# Mutating a nanobody against the copper chaperone CopZ

The target is the copper chaperone CopZ from Cytophagales.

Target sequence: MNTILTDILIFKTNILEADIPAIAVVLNAESRITRWSVDCGDIDCVLRIEAQQIATTDVIRLVRKAGFHCEELPD

Starting nanobody, numbered sequentially along the chain: QLQLVESGGGLVQAGGSMRLSCAASGSISDYLMGWHRQAPGKQRELVAAIYSDGTYYDDSVKGRFTISRDNTKNTVYLQMNSLKVEDTAVYYCARYDGDDGYYDYWGQGTQVTVSS

The predicted pose of the binder on its target:
Amino acid sequence: MNTILTDILIFKTNILEADIPAIAVVLNAESRITRWSVDCGDIDCVLRIEAQQIATTDVIRLVRKAGFHCEELPD
Amino acid sequence: QLQLVESGGGLVQAGGSMRLSCAASGSISDYLMGWHRQAPGKQRELVAAIYSDGTYYDDSVKGRFTISRDNTKNTVYLQMNSLKVEDTAVYYCARYDGDDGYYDYWGQGTQVTVSS
Repeated sequence: MNTILTDILIFKTNILEADIPAIAVVLNAESRITRWSVDCGDIDCVLRIEAQQIATTDVIRLVRKAGFHCEELPD
Repeated sequence: QLQLVESGGGLVQAGGSMRLSCAASGSISDYLMGWHRQAPGKQRELVAAIYSDGTYYDDSVKGRFTISRDNTKNTVYLQMNSLKVEDTAVYYCARYDGDDGYYDYWGQGTQVTVSS
């Protein structure tokens, strides 16, 4: 059995709770994303992505196509 | 500047069907597209959205409405079946764009009136 490695990617966004249905359409369409969440109570509206073989620039493009700001949060 | 033009609205009897179209003056293939509606005295609400093969429907329309698109015609459709009087509203097409400009694009809307 192969263990599948999952990357954790963290982004600052402007996604609010009311926006979740819209961003879900976009994020759920990406097969490389296995799990995601948005902390709508955080001042940065942090988007957390669990994914395989996806670049941060690809995630940023995907979120922007849904109509939201997205930038990588530095560690 | 992208322009969106809705068509296909009108008067329909309850239980009937209607198909709305949204023609875009530019590409829609890599964008989230949505249909919203606004009934008199109510807030505008998201009805359905489409990105790639993924779709979203508000609970009030699930099983009755179908969103689809034709990227070669830059057109989004909303097939509305089993229409109810409460579906009466102005329906708006939208393309969302979150690039640094935050420019959502909206059509002028098309009226759908469902009579009992």

All structures here are model-generated, and all binding effects are predicted from them rather than measured.

## Mutant 1

Q: What does L32V, in the nanobody's CDR1, do to the starting design?

A: The modelled interface deteriorates, so the starting design remains the baseline. L32 rests against target A22, V25, V26 and A66, whereas the valine mutant cannot be placed reliably on CopZ. Valine is also hydrophobic, but may be too short to reach across this patch.

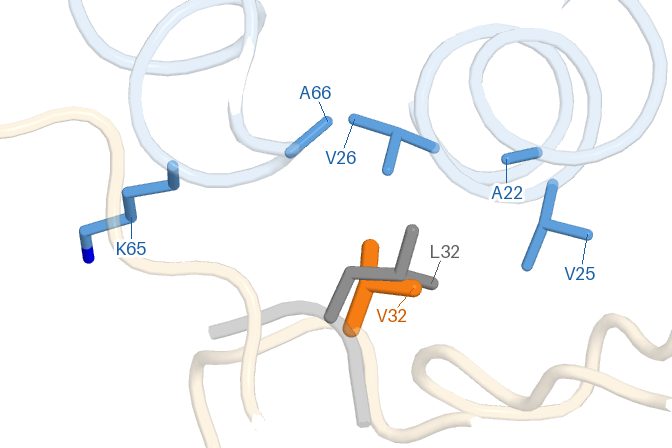
L32V near target A22, V25, V26 and A66, with the old side chain gray, the new one orange and target residues blue. Dashes in these pictures mark polar contacts in a single prediction; the description keeps to bonds found in a majority of the models.

## Mutant 2

Q: How does L32F, an aromatic replacement at the same position, fare?

A: It underperforms in silico, and L32 stays. Leucine's nonpolar contacts give way to an uncertain binding arrangement. Together with the valine result, this suggests that the site selects for shape as well as hydrophobicity, with a rigid ring fitting poorly.

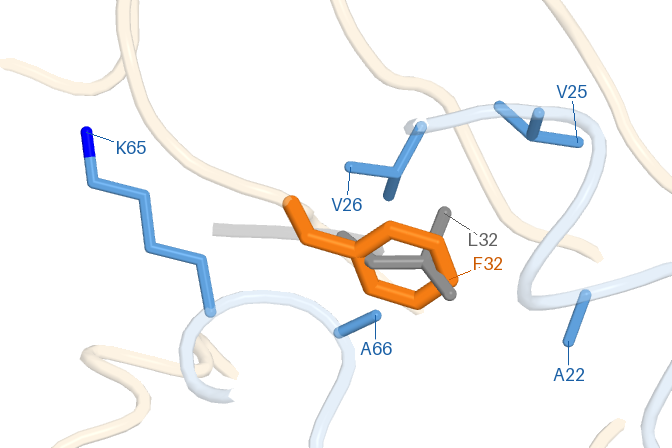
L32F beside target A22, V25, V26 and A66.

## Mutant 3

Q: What happens when Y56G removes a side chain from CDR2?

A: The modelled interface improves, and Y56G enters the baseline. Tyrosine lay against target P21, while glycine only grazes P21 and V25. Elsewhere, binder framework residue L46 gains contact with target P21 and A22, and binder A49 with A22.

In exchange, binder L32 loses target V25, and binder G98 loses its backbone hydrogen bond to target R64. Removing the ring plausibly lets neighboring residues settle closer to the target helix.

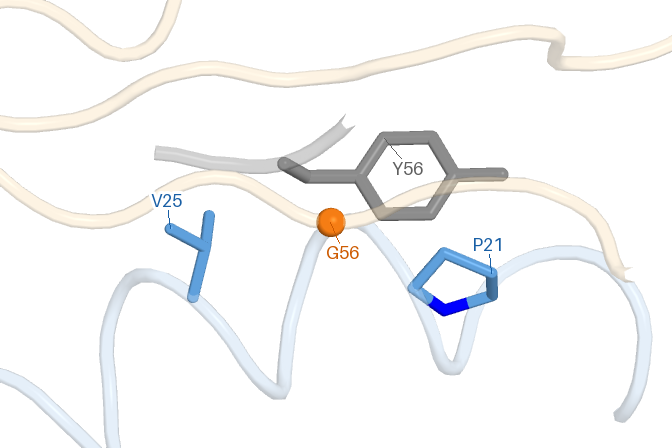
Y56G with target P21 and V25.

## Mutant 4

Q: G56A adds a methyl group to that CDR2 position. What is the effect?

A: The mutation is computed to be unfavorable, and glycine is retained. Alanine makes fuller contact with target P21, but binder A49 loses target A22, and binder Y51 loses a hydrogen bond to target K65. Even a methyl group may act as a wedge, gaining a local contact at the expense of others.

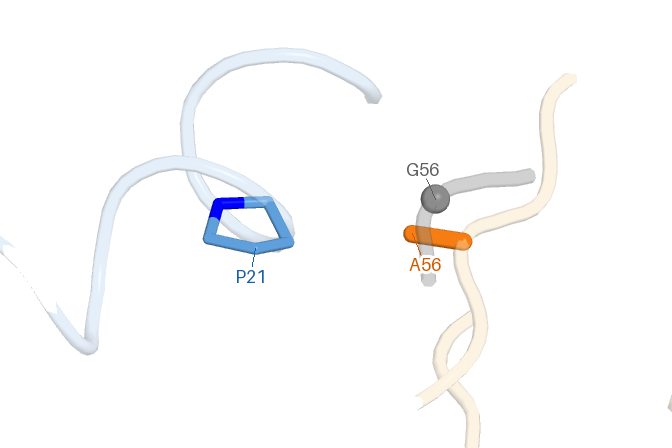
G56A next to target P21.

## Mutant 5

Q: What follows from combining Y51I and T55W in CDR2?

A: The pair is predicted to destabilize the complex strongly and is dropped. In the baseline, Y51 lies against target V25, V26, A29 and K65 and hydrogen-bonds to K65, while T55 just brushes V25. The mutant has no dependable placement. Loss of the tyrosine, the bulk of tryptophan or both could be responsible.

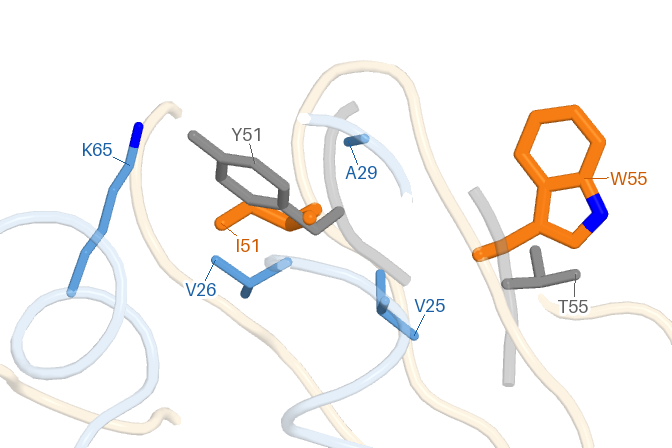
Y51I and T55W with target V25, V26, A29 and K65.

## Mutant 6

Q: How does the design respond to G54L in CDR2 together with Y96R in CDR3?

A: It underperforms badly in silico, leaving the baseline unchanged. Beforehand, G54 skims target V25 and Y96 leans on target A66; afterward, the model finds no convincing arrangement. A charged arginine may be costly beside nonpolar A66, but this pair alone cannot separate the mutations.

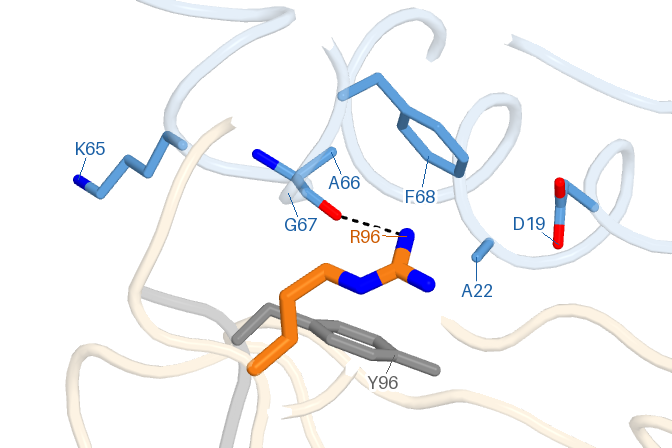
Y96R with target residues including A22, K65, A66 and G67.

## Mutant 7

Q: What results from pairing I50Y with G54L, both in CDR2?

A: This combination is predicted to stabilize the complex, and both mutations are carried forward. Where glycine only skimmed target V25, L54 nestles against V25, N28 and A29. Y50 lightly touches V25, whereas I50 had no consistent target contact.

Leucine's added coverage of the helix is a plausible source of the gain, although neither mutation is tested alone. Its acceptance here also casts suspicion on Y96R in the previous mutant.

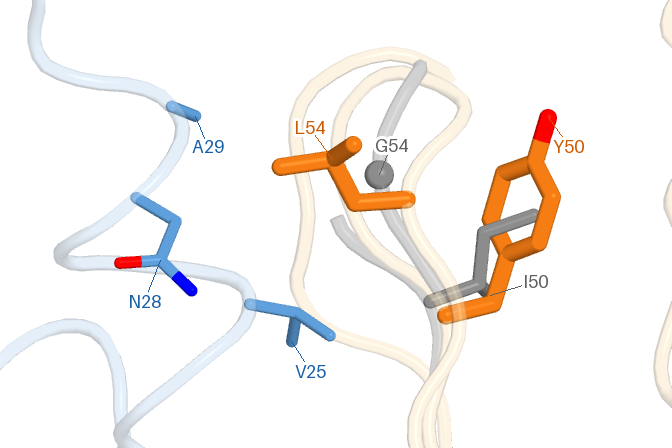
G54L and I50Y beside target V25, N28 and A29.

## Mutant 8

Q: Y51F removes the hydroxyl from a CDR2 tyrosine. How does the prediction respond?

A: It is essentially unchanged, and the baseline keeps Y51. Phenylalanine preserves contact with target V25, V26 and A29, but loses both the packing and the hydrogen bond with K65. The ring therefore seems to matter more than the hydroxyl in this background.

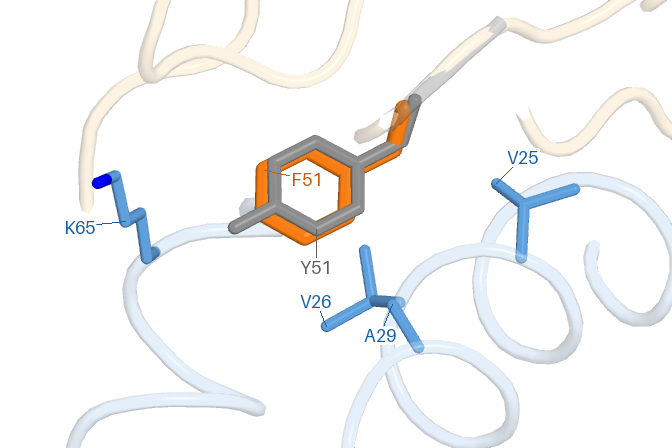
Y51F with target V25, V26, A29 and K65.

## Mutant 9

Q: What comes of placing an acidic side chain in CDR1 with L32E?

A: The modelled interface deteriorates sharply, so leucine remains. L32 contacts target V26 and A66 in this baseline, while the glutamate mutant has no well-defined bound position. Burying a carboxylate against these nonpolar residues would probably strip away its water with little compensation.

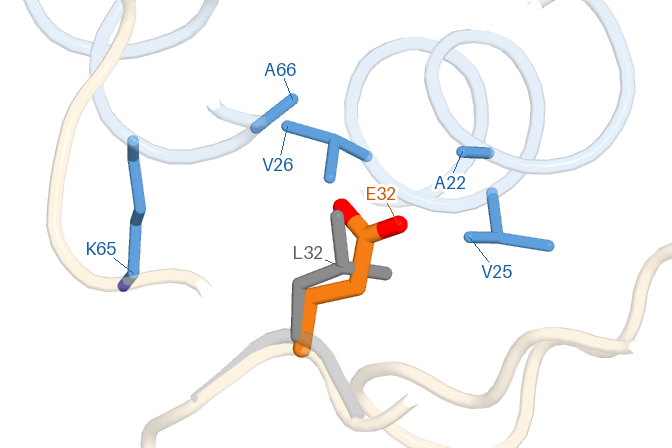
L32E, laid onto the earlier design's pose, near target A22, V25, V26 and A66.

## Mutant 10

Q: How does G98W, which adds a large ring system to CDR3, compare with the baseline?

A: It is computed to be unfavorable and is set aside. Glycine lightly touches target R64 and G67, whereas tryptophan lies against K65. The new contact may not make up for the added bulk or for losing glycine's backbone freedom in the loop.

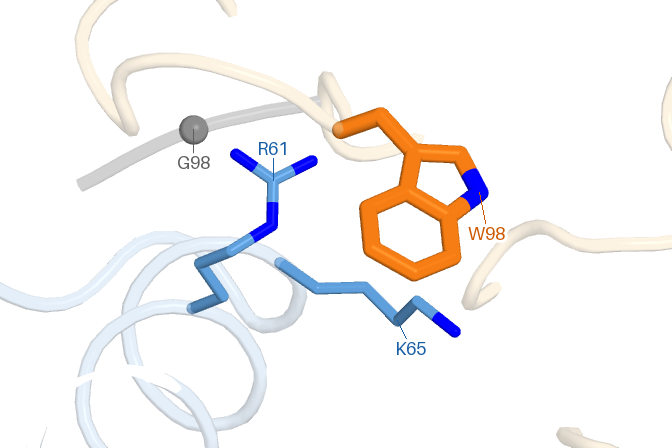
G98W near target R61 and K65, with the old binder laid onto the new pose.

## Mutant 11

Q: What does lengthening an acidic CDR3 side chain through D99E do?

A: The mutation is computed to be roughly neutral, and D99 stays. Aspartate sits against target R64, and their backbones share a hydrogen bond. Glutamate keeps the charge but only a glancing contact, which suggests that this precise arrangement is not essential.

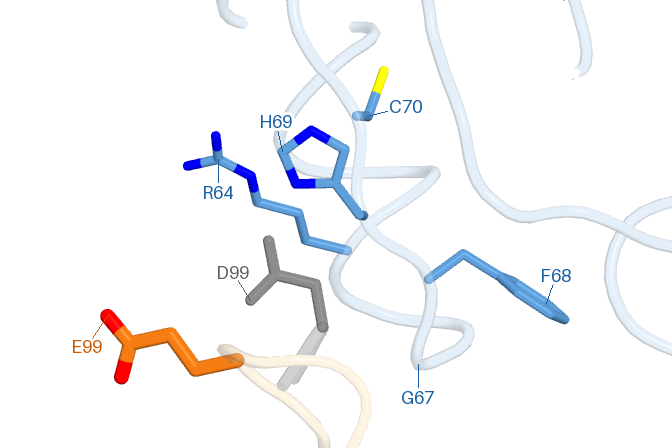
D99E with target R64, G67, F68 and H69.

## Mutant 12

Q: What is the joint effect of L54W in CDR2 and D99S in CDR3?

A: The mutant underperforms in silico, and neither mutation is kept. W54 meets target V25, N28 and A29, as leucine did. S99 preserves the packing and backbone hydrogen bond with target R64, and binder G101 even gains a backbone hydrogen bond to target G67. These contacts do not explain the decline.

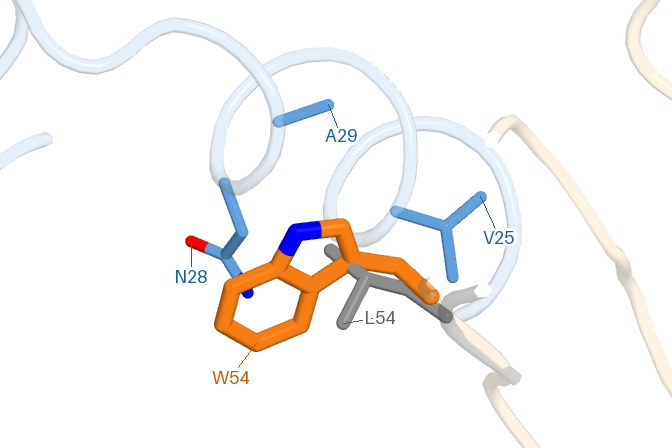
L54W beside target V25, N28 and A29.

## Mutant 13

Q: How do the CDR2 mutations Y51F and L54V fare together?

A: They are predicted to destabilize the complex greatly, so the baseline holds. F51 still contacts target V25, V26, A29 and K65, but without the hydrogen bond. V54 keeps target V25 and A29 and loses N28. Because Y51F alone was about neutral, valine's shorter reach is the likelier cause, perhaps compounded by the missing hydroxyl.

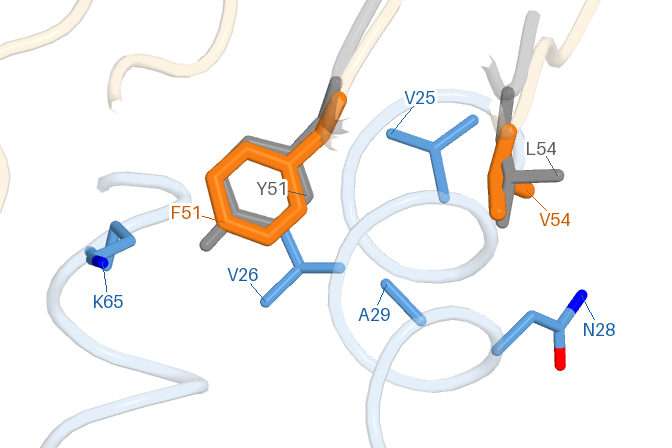
Y51F and L54V with target V25, V26, N28, A29 and K65.

## Mutant 14

Q: What happens when G56L introduces a hydrophobic side chain into CDR2?

A: The modelled interface deteriorates severely, and G56 is retained. Glycine's light contact with target P21 and V25 gives way to a complex that cannot be modelled with confidence. Glycine has now outperformed tyrosine, alanine and leucine, consistent with side chains here obstructing a close approach.

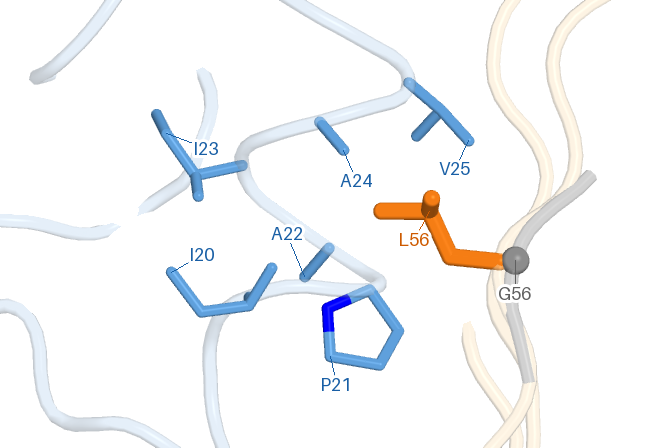
G56L, laid onto the earlier design's pose, near target P21, A22 and V25.

## Mutant 15

Q: What is predicted for Y57F, at the adjacent CDR2 position?

A: The mutant performs about as well as the baseline in silico and is not adopted. Either ring only brushes target P21, so the hydroxyl appears to contribute little at this edge of the interface.

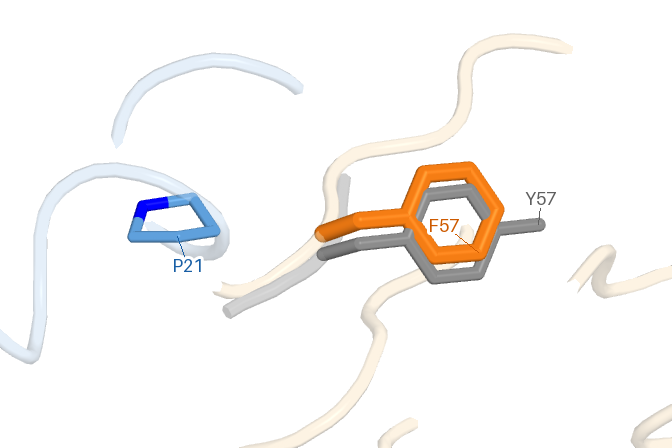
Y57F next to target P21.

## Mutant 16

Q: Y96V exchanges a CDR3 ring for a small branched side chain. What follows?

A: The mutant outperforms the baseline in silico and replaces it. Tyrosine had only marginal contact with target K65, A66 and G67 in the preceding baseline, while valine sits snugly against A66 and G67. A compact nonpolar group seems to suit this spot, where the target helix ends in a loop.

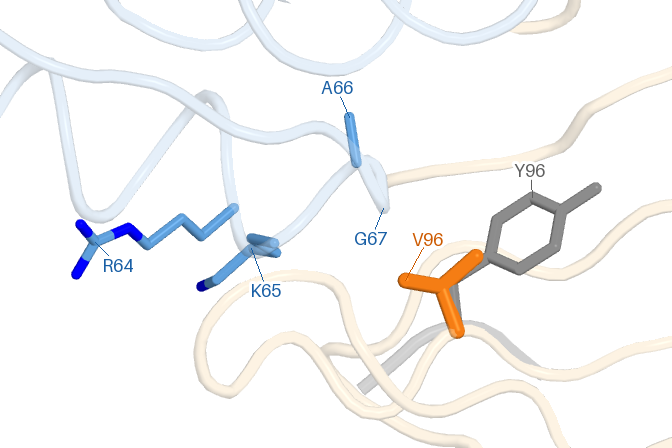
Y96V with target R64, K65, A66 and G67.

## Mutant 17

Q: What do V96L and D100H, both in CDR3, do in combination?

A: The pair is computed to be unfavorable and is discarded. L96 only grazes target K65 and A66, giving up valine's closer fit on A66 and G67. Binder D100 forms a salt bridge with target R64, whereas histidine, usually uncharged, makes no lasting contact. Either loss could account for the result.

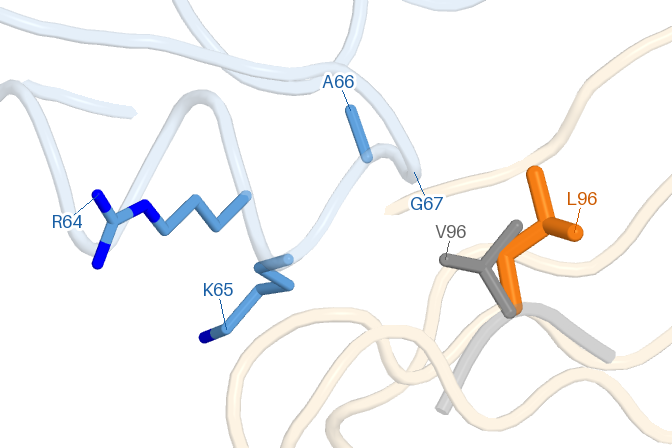
V96L beside target R64, K65, A66 and G67.

## Mutant 18

Q: How does the design fare with Y51V and L54V in CDR2?

A: It underperforms by a wide margin in silico, and the baseline stands. Y51 and L54 together cover target V25, V26, N28, A29 and K65, but with valines the nanobody finds no reliable position. The shorter side chains probably cannot span this surface, though their separate effects are unknown.

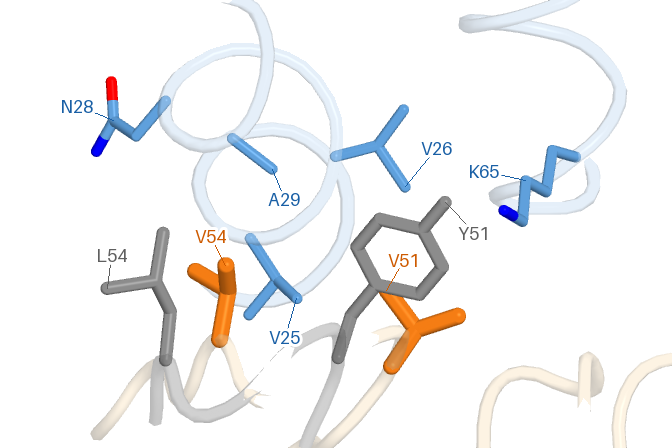
Y51V and L54V with target V25, V26, N28, A29 and K65.

## The resulting design

The best design overall is mutant 16, carrying I50Y, G54L, Y56G and Y96V. It far outperforms the starting nanobody in silico, and its interface is predicted with moderate confidence.

Final sequence: QLQLVESGGGLVQAGGSMRLSCAASGSISDYLMGWHRQAPGKQRELVAAYYSDLTGYDDSVKGRFTISRDNTKNTVYLQMNSLKVEDTAVYYCARVDGDDGYYDYWGQGTQVTVSS

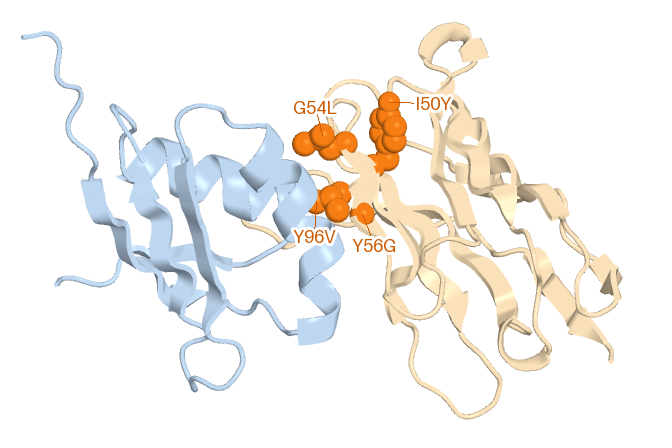
The whole final complex, with the target pale blue, the binder pale orange and side chains that differ from the start as orange spheres.

## What CopZ wants from a binder

The predictions favor well-fitted, mostly nonpolar coverage of the target helices around P21 to A29 and R64 to A66. At binder position 32, they prefer leucine against target A22, V26 and A66. Position 51 suits an aromatic ring over target V25, V26 and A29, and position 54 suits leucine, which reaches V25, N28 and A29.

Glycine is favored at binder position 56, apparently letting binder L46 and A49 approach the target around P21 and A22. In CDR3, the models favor compact V96 against target A66 and G67. Acidic D100 pairs with target R64, although its contribution is not isolated.

The predictions argue against valine, phenylalanine and especially glutamate at binder position 32, a side chain at 56, and tryptophan at 98. Combinations that remove the ring at 51, put valine or tryptophan at 54, or put arginine or leucine at 96 also underperform. A new contact is no guarantee of a better modelled interface, since it can come at the cost of contacts nearby.